Designing a minibinder against a sterol-binding protein

The target is a sterol-binding protein from the Terrabacteria group: MATLEECQQAIDGLAQKIQESGDKSGLGERTLSCHVSDLDVTFHGTLRRGELVDVTTQPQPKAQIRFTATSDDLVAMVDGSLDMAKAWLTKRVKVEASMMDILKLKAML

The starting binder is: SEEDRELGIPDNVVIELEEQLVRLLKSVIRKIIKLVKEGELSKDAIKRGRKFIKLAIKVVKPKNRSRLRKLLKRYDKAVRKKIAAN

Computed backbone of the complex, before any changes:
């Protein structure tokens, strides 16, 4: 339903929100990916203390934190309209990560 | 934990990360309990939620497990109430 361009715009908006509101006090970085299942495209990026950088759809090594969602659900995750707990419980969104990686992601935001 | 250690090893970082992990897990579990109470979860999603809570208990340090077991009790009570209301 959403286009690749709309997904890119959503990711860009997320990067801007992180830049504006992120807590930059922590150290470290985490690699992220989101596979957009209905477009068969994977967005990659690196979260580094208040910034989402190196965003690309080109092939990258397996990310530490990996999401799978439809194009519409990617947009909904970014704009905050998607209930992530419900989406995960109902297998609407897939999340592959260790608990420690999730904690580190939380600490960096 | 109960031993007071000097800086140079990340004991205080480990303790802080553990507490943040526990708080994160409690927050997620509370949201799952709320979703059960609202009656929006399928039977399969309820099973998945319970498996998550049990995994969360396993990954925290033993001293913190009771904090999450209290939430598992609340989860099971919420599920039981939903079944009884049918």
């Amino acid at each position: 339903m959403a286009t690749l361009e709309e997904c890119q715009q959503a990711i860009d908006g997320l990067a801007q929100k992180i830049q504006e509101s992120g807590d930059k006090s922590g150290l470290g970085e985490r690699t992220l990916s989101c596979h957009v299942s209905d477009l068969d495209v994977t967005f990659h990026g690196t979260l580094r203390r208040g910034e989402l950088v190196d965003v690309t759809t080109q092939p990258q090594p397996k990310a530490q934190i990996r999401f799978t969602a439809t194009s519409d659900d990617l947009v909904a995750m970014v704009d905050g309209s998607l209930d992530m707990a419900k989406a995960w419980l109902t297998k609407r969104v897939k999340v592959e990560a260790s608990m420690m990686d999730i904690l580190k992601l939380k600490a960096m935001l | 934990s109960e031993e007071d250690r000097e800086l140079g090893i990340p004991d205080n970082v480990v303790i802080e990360l553990e507490e943040q992990l526990v708080r994160l897990l409690k927050s997620v579990i509370r949201k799952i309990i709320k979703l059960v109470k609202e009656g929006e979860l399928s039977k399969d999603a309820i099973k998945r939620g319970r498996k998550f809570i049990k995994l969360a208990i396993k990954v925290v340090k033993p001293k913190n497990r009771s904090r999450l077991r209290k939430l598992l009790k609340r989860y099971d009570k919420a599920v039981r109430k939903k079944i009884a209301a049918n």

Nothing here is measured in a lab; the structures and the effect of every change are computed predictions.

1. What happens with A45L/R48G? In the starting design, our first incumbent, both residues sit on helix 2. Ala45 rests against target Leu89, while Arg48 lies against target Trp88, Leu89 and Lys91 and hydrogen-bonds to the Trp88 backbone. Result: The variant is predicted to bind far worse and cannot be placed reliably on the target. Glycine gives up the arginine's side-chain contacts and may loosen the helix, and leucine may crowd Leu89, but the two effects cannot be separated.

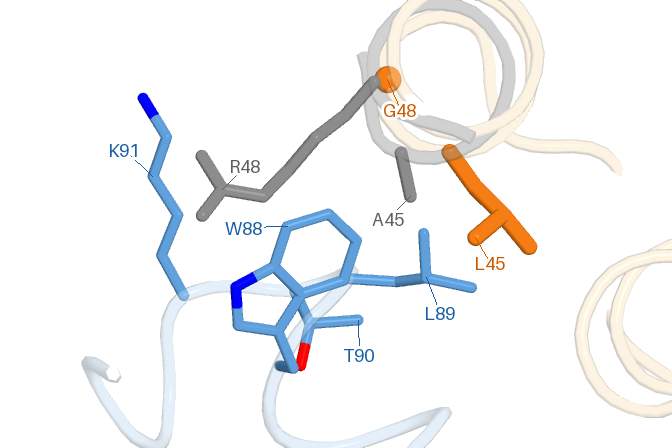
A45L/R48G laid onto the earlier pose near target Trp88, Leu89, Thr90 and Lys91, with old side chains gray, new ones orange and target residues blue. In every panel, a dashed line is a polar contact in that particular model; some don't hold up in repeat predictions, and the text doesn't count them.

2. What does F52I do? The binder's Phe52, on helix 2, sets its ring against target Trp88 and Met99. Result: This variant scores far below the incumbent, and no dependable pose emerges. Isoleucine is still hydrophobic, so the likely loss is one of shape: a short, branched side chain may not span both target residues as a flat ring can.

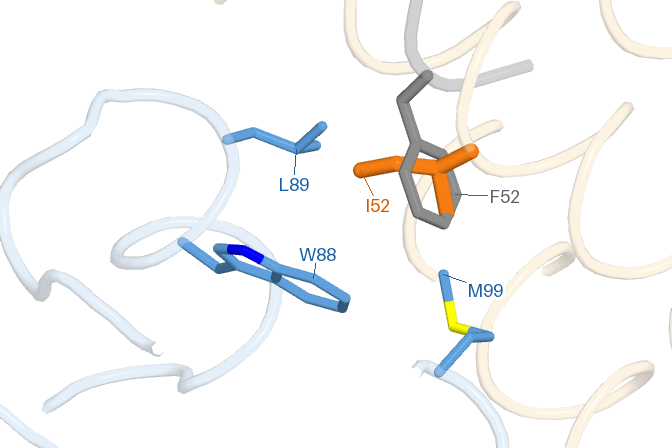
F52I beside target Trp88, Leu89 and Met99.

3. How does I32S fare? Ile32, on the binder's helix 1, touches target Leu89. Result: The change is predicted to diminish binding sharply, leaving the binder's placement uncertain. Small, polar serine probably cannot cover the oily side chain of Leu89 as isoleucine does.

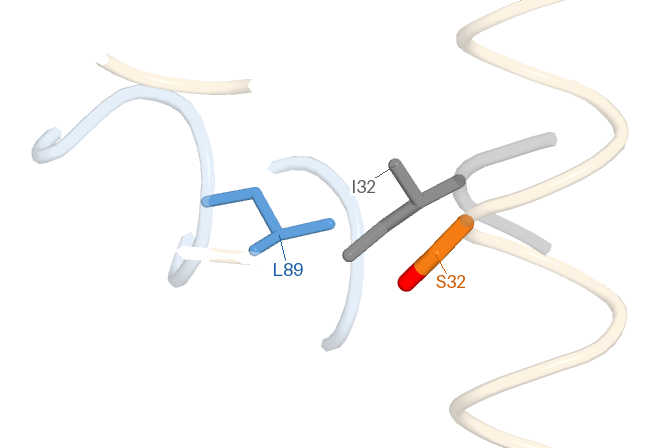
I32S beside target Leu89.

4. What should we expect from L25S? The binder's Leu25, also on helix 1, leans on target Met99. Result: The variant comes out behind in the prediction. The pose shifts, and Ser25 only grazes target Leu103. Binder Leu21 now meets target Met100, and binder Val28 meets target Leu103 and Lys106, but these gains apparently do not repay the loss of a hydrophobic side chain.

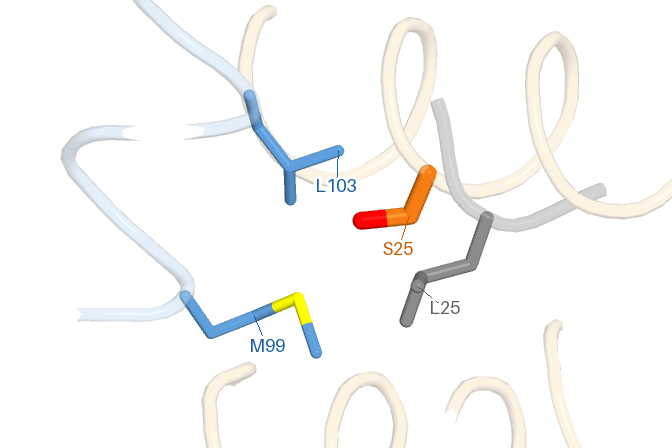
L25S with target Met99 and Leu103.

5. What does R48M do? The binder's Arg48 hydrogen-bonds to the backbone of target Trp88 and lies along Trp88, Leu89 and Lys91, its positive charge close to that of the lysine. Result: Predicted binding is far worse, with no trustworthy pose. Methionine offers a long, greasy chain and removes the like charges, but its side chain cannot donate a hydrogen bond. That bond may be worth more than the repulsion costs.

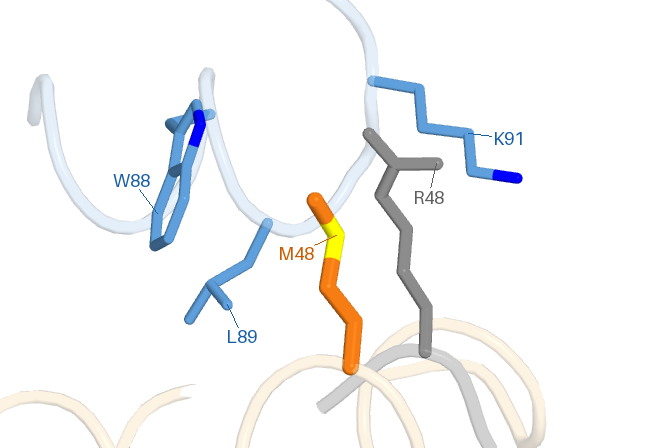
R48M with target Trp88, Leu89 and Lys91.

6. And if the charge is reversed, with R48E? An acid replaces the same binder arginine beside target Trp88, Leu89 and the positive Lys91. Result: The variant scores below the incumbent. The binder adopts a different pose in which Glu48 has no lasting contact with the target, so no salt bridge to Lys91 appears. Like methionine, glutamate cannot replace the hydrogen bond to Trp88, though the contacts do not explain why its setback is smaller.

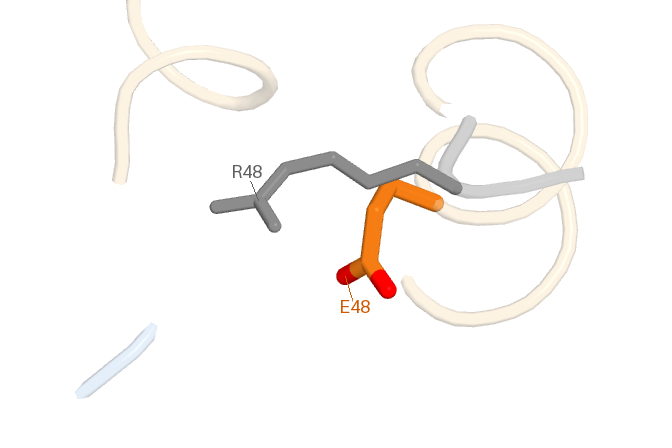
R48E with the old binder laid onto the new pose and no target residue near enough to draw.

7. Where does L24K take us? Leu24, on the binder's helix 1, sits against target Leu103. Result: This change is predicted to diminish binding, and the variant has no reliable placement. Putting a charge against a leucine probably spoils a hydrophobic contact. The starting design remains the incumbent.

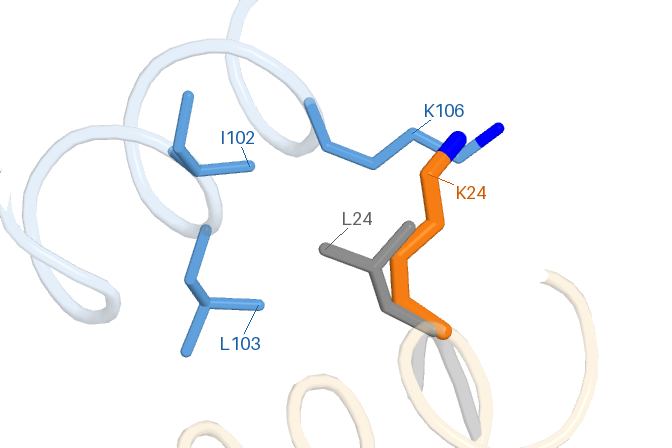
L24K laid onto the earlier pose, near target Ile102, Leu103 and Lys106.

8. What about I32F? An aromatic ring replaces the binder's Ile32, whose partner is target Leu89. Result: The variant comes out far ahead in the prediction and becomes the incumbent, so I32F is carried forward. Phe32 keeps Leu89 and also reaches target Ala85 and Trp88, while binder Lys31 settles against Ala85. The broad ring seems to cover a hydrophobic face of this target helix that isoleucine only partly reaches.

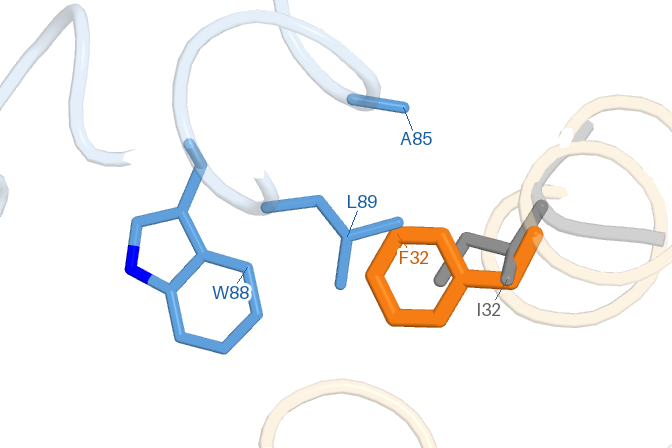
I32F with target Ala85, Trp88 and Leu89.

9. How does F32M compare? A flexible chain takes the place of the binder ring that touches target Ala85, Trp88 and Leu89. Result: It is predicted to bind worse than the incumbent. Met32 holds Trp88 and Leu89 but lets go of Ala85, and binder Ala56 picks up target Met99. Methionine likely covers the patch less fully than a rigid ring, and it has more freedom of motion to give up.

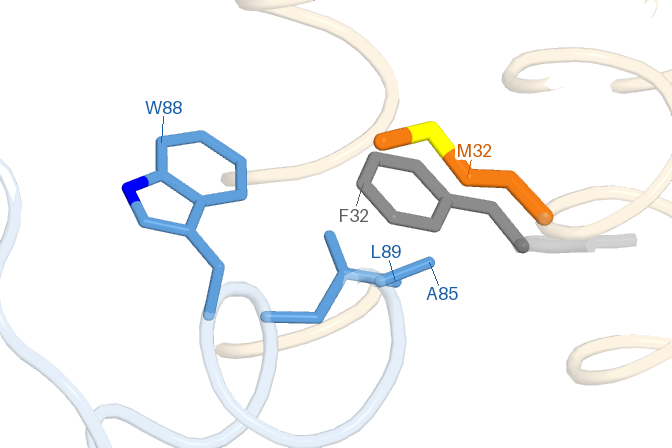
F32M with target Ala85, Trp88 and Leu89.

10. What difference does one hydroxyl make, in F52Y? The binder's Phe52 lies against target Trp88 and Met99. Result: The variant scores far below the incumbent. Tyr52 touches the same two residues, while binder Leu41 loses its contact with target Leu89. The contacts hardly account for so large a drop. One possibility is that the hydroxyl is partly buried in oily surroundings with no hydrogen-bond partner.

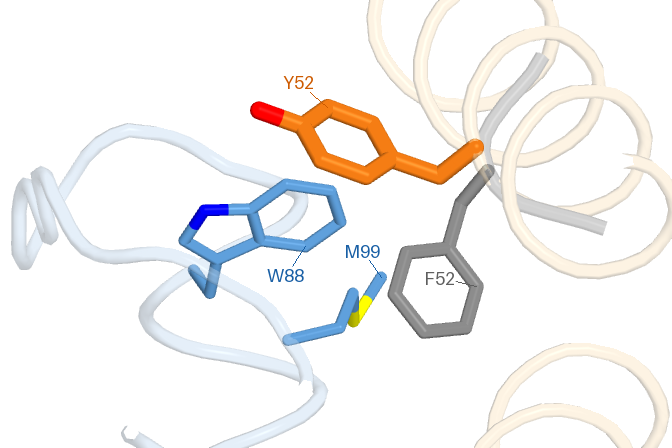
F52Y with target Trp88 and Met99.

11. What follows from L17N? Leu17 lies in a binder loop and touches target Leu27 and Leu103. Result: The prediction is essentially level, and the incumbent stays, keeping Leu17. The variant takes a different pose, with Asn17 against target Lys91. Since the arrangement differs, the tie says little about whether asparagine suits the leucine's old surroundings.

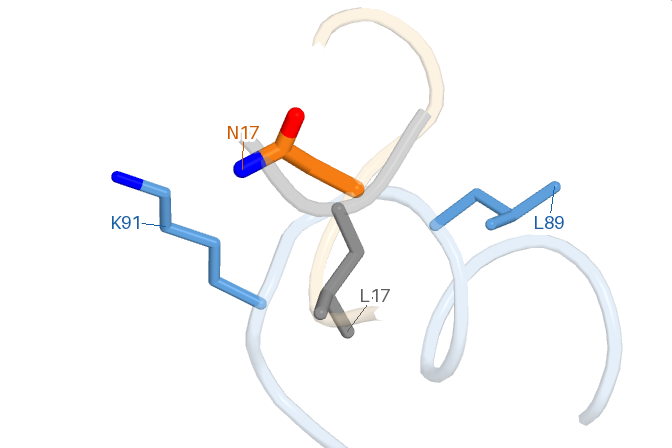
L17N with the old binder laid onto the new pose, near target Leu89 and Lys91.

12. How does the pair L55K/K81E turn out? Leu55, on the binder's helix 2, touches target Met99, while Lys81, on its helix 3, has no regular partner on the target. Result: The pair is predicted to boost binding, and both changes join I32F in the new incumbent. Lys55 still meets Met99, presumably through its carbon chain, Glu81 stays out of steady contact, and binder Ala56 gains Met99. That gain also appears with F32M, so the contacts offer no clear explanation, and neither change can take the credit alone.

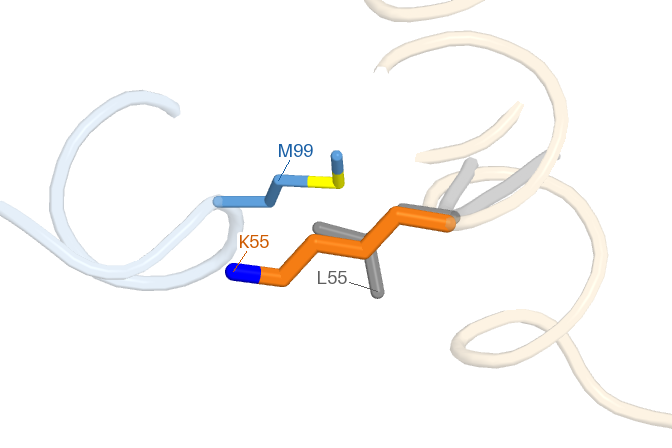
L55K beside target Met99.

13. What does F32L bring? Leucine keeps this binder position hydrophobic, where Phe32 meets target Ala85, Trp88 and Leu89. Result: The variant falls behind the incumbent in the prediction. Leu32 reaches only Leu89, and the pose shifts. Binder Leu25 gains target Leu103, binder Val28 gains target Lys106, and binder Lys31 forms a salt bridge with target Asp83, while binder Gln20 and Leu21 leave Leu103. Again, the ring's wider reach appears to matter.

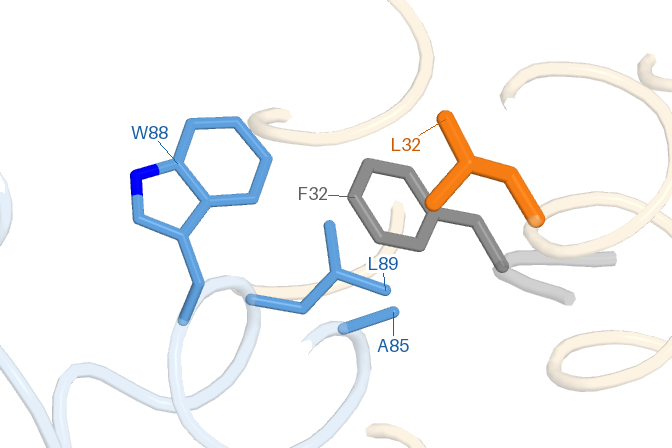
F32L with target Ala85, Trp88 and Leu89.

14. What happens when an amide becomes an acid, in Q20E? Gln20, on the binder's helix 1, rests on target Leu103. Result: The variant is predicted to bind worse. Glu20 finds no stable contact, and in the shifted pose binder Leu41 parts from target Leu89 and binder Val59 from target Met99. The two side chains are similar in size, so the probable cause is charge, which is costly to hold against a leucine.

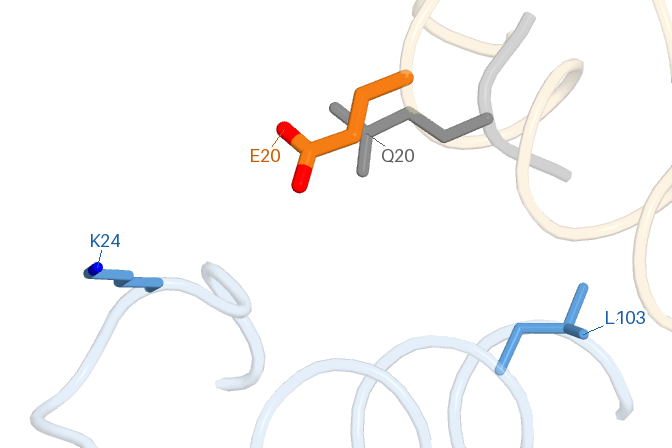
Q20E with target Lys24 and Leu103.

15. What do we get from R48F/K55M? On the binder's helix 2, Arg48 contacts target Trp88, Leu89 and Lys91 and hydrogen-bonds to the Trp88 backbone, while Lys55 touches target Met99. Result: This pair scores far below the incumbent and yields no convincing pose. Losing the arginine's hydrogen bond would fit the other variants at position 48, although K55M may contribute too.

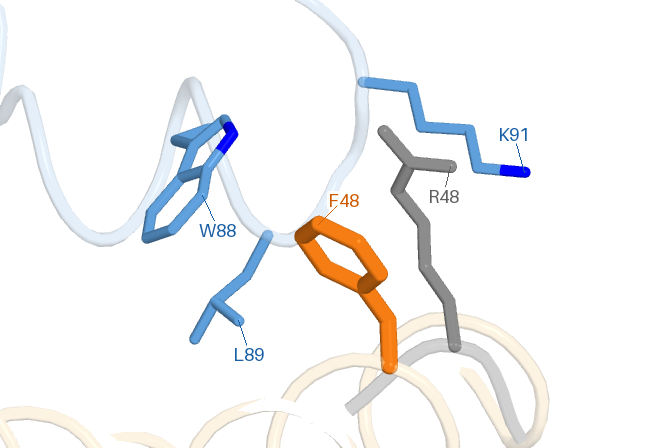
R48F with target Trp88, Leu89 and Lys91.

16. How does L21D play out? Leu21, on the binder's helix 1, lies against target Met99 and Leu103. Result: The variant scores above the incumbent and replaces it. In a shifted pose, Asp21 touches target Met100 and forms a salt bridge with target Lys104. Binder Glu6 now meets target Lys94 and Val95 and hydrogen-bonds to the Val95 backbone. Binder Gln20, Leu25 and Leu41 lose target Leu103, Met99 and Leu89, respectively. The charge pair and the new loop contacts plausibly outweigh those losses.

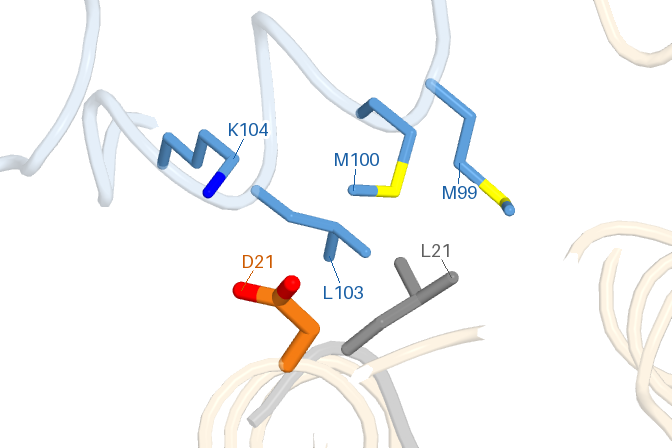
L21D with target Met99, Met100, Leu103 and Lys104.

The best design overall carries L21D/I32F/L55K/K81E and is predicted to bind far better than the start, with a confidently modelled interface: SEEDRELGIPDNVVIELEEQDVRLLKSVIRKFIKLVKEGELSKDAIKRGRKFIKKAIKVVKPKNRSRLRKLLKRYDKAVREKIAAN

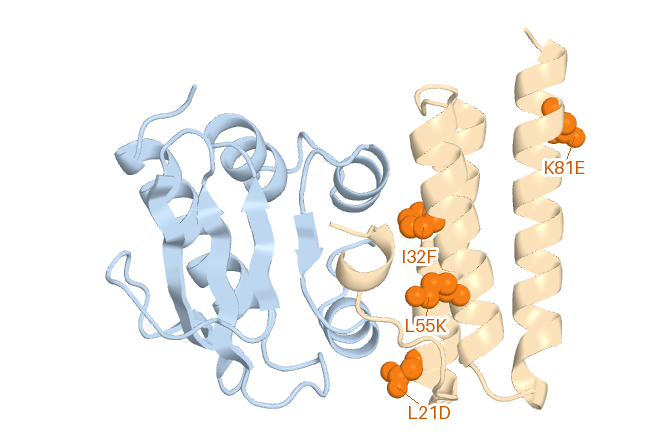
The whole final complex, with the target pale blue, the binder pale orange and the side chains that differ from the start as orange spheres.

What, then, does this target want from a binder? The predictions favor hydrophobic cover for target Ala85, Trp88, Leu89 and Met99, supplied by phenylalanines at binder positions 32 and 52. Between the alternatives tried at binder position 48, they favor arginine, which both lies along the target and hydrogen-bonds to its backbone. Binder Leu24, Leu25 and Val28 cover target Leu103. In the final model the binder's early loop extends the interface, with Leu7 against target Trp88, Val95, Ile102 and Met108 and Gly8 hydrogen-bonded to the backbone of target Ala97, though no variant tests these positions.

Charge appears welcome where it finds a partner. Binder Asp21 pairs with target Lys104, binder Lys31 with target Asp83, and binder Glu40 with target Lys86, with only the first of these tested directly. Binder Lys55 and Glu81 are supported only as a pair. On the binder, the predictions argue against smaller or nonaromatic side chains at 32, isoleucine or tyrosine at 52, giving up Arg48, serine at 25, and placing lysine at 24 or glutamate at 20 near the target's Leu103.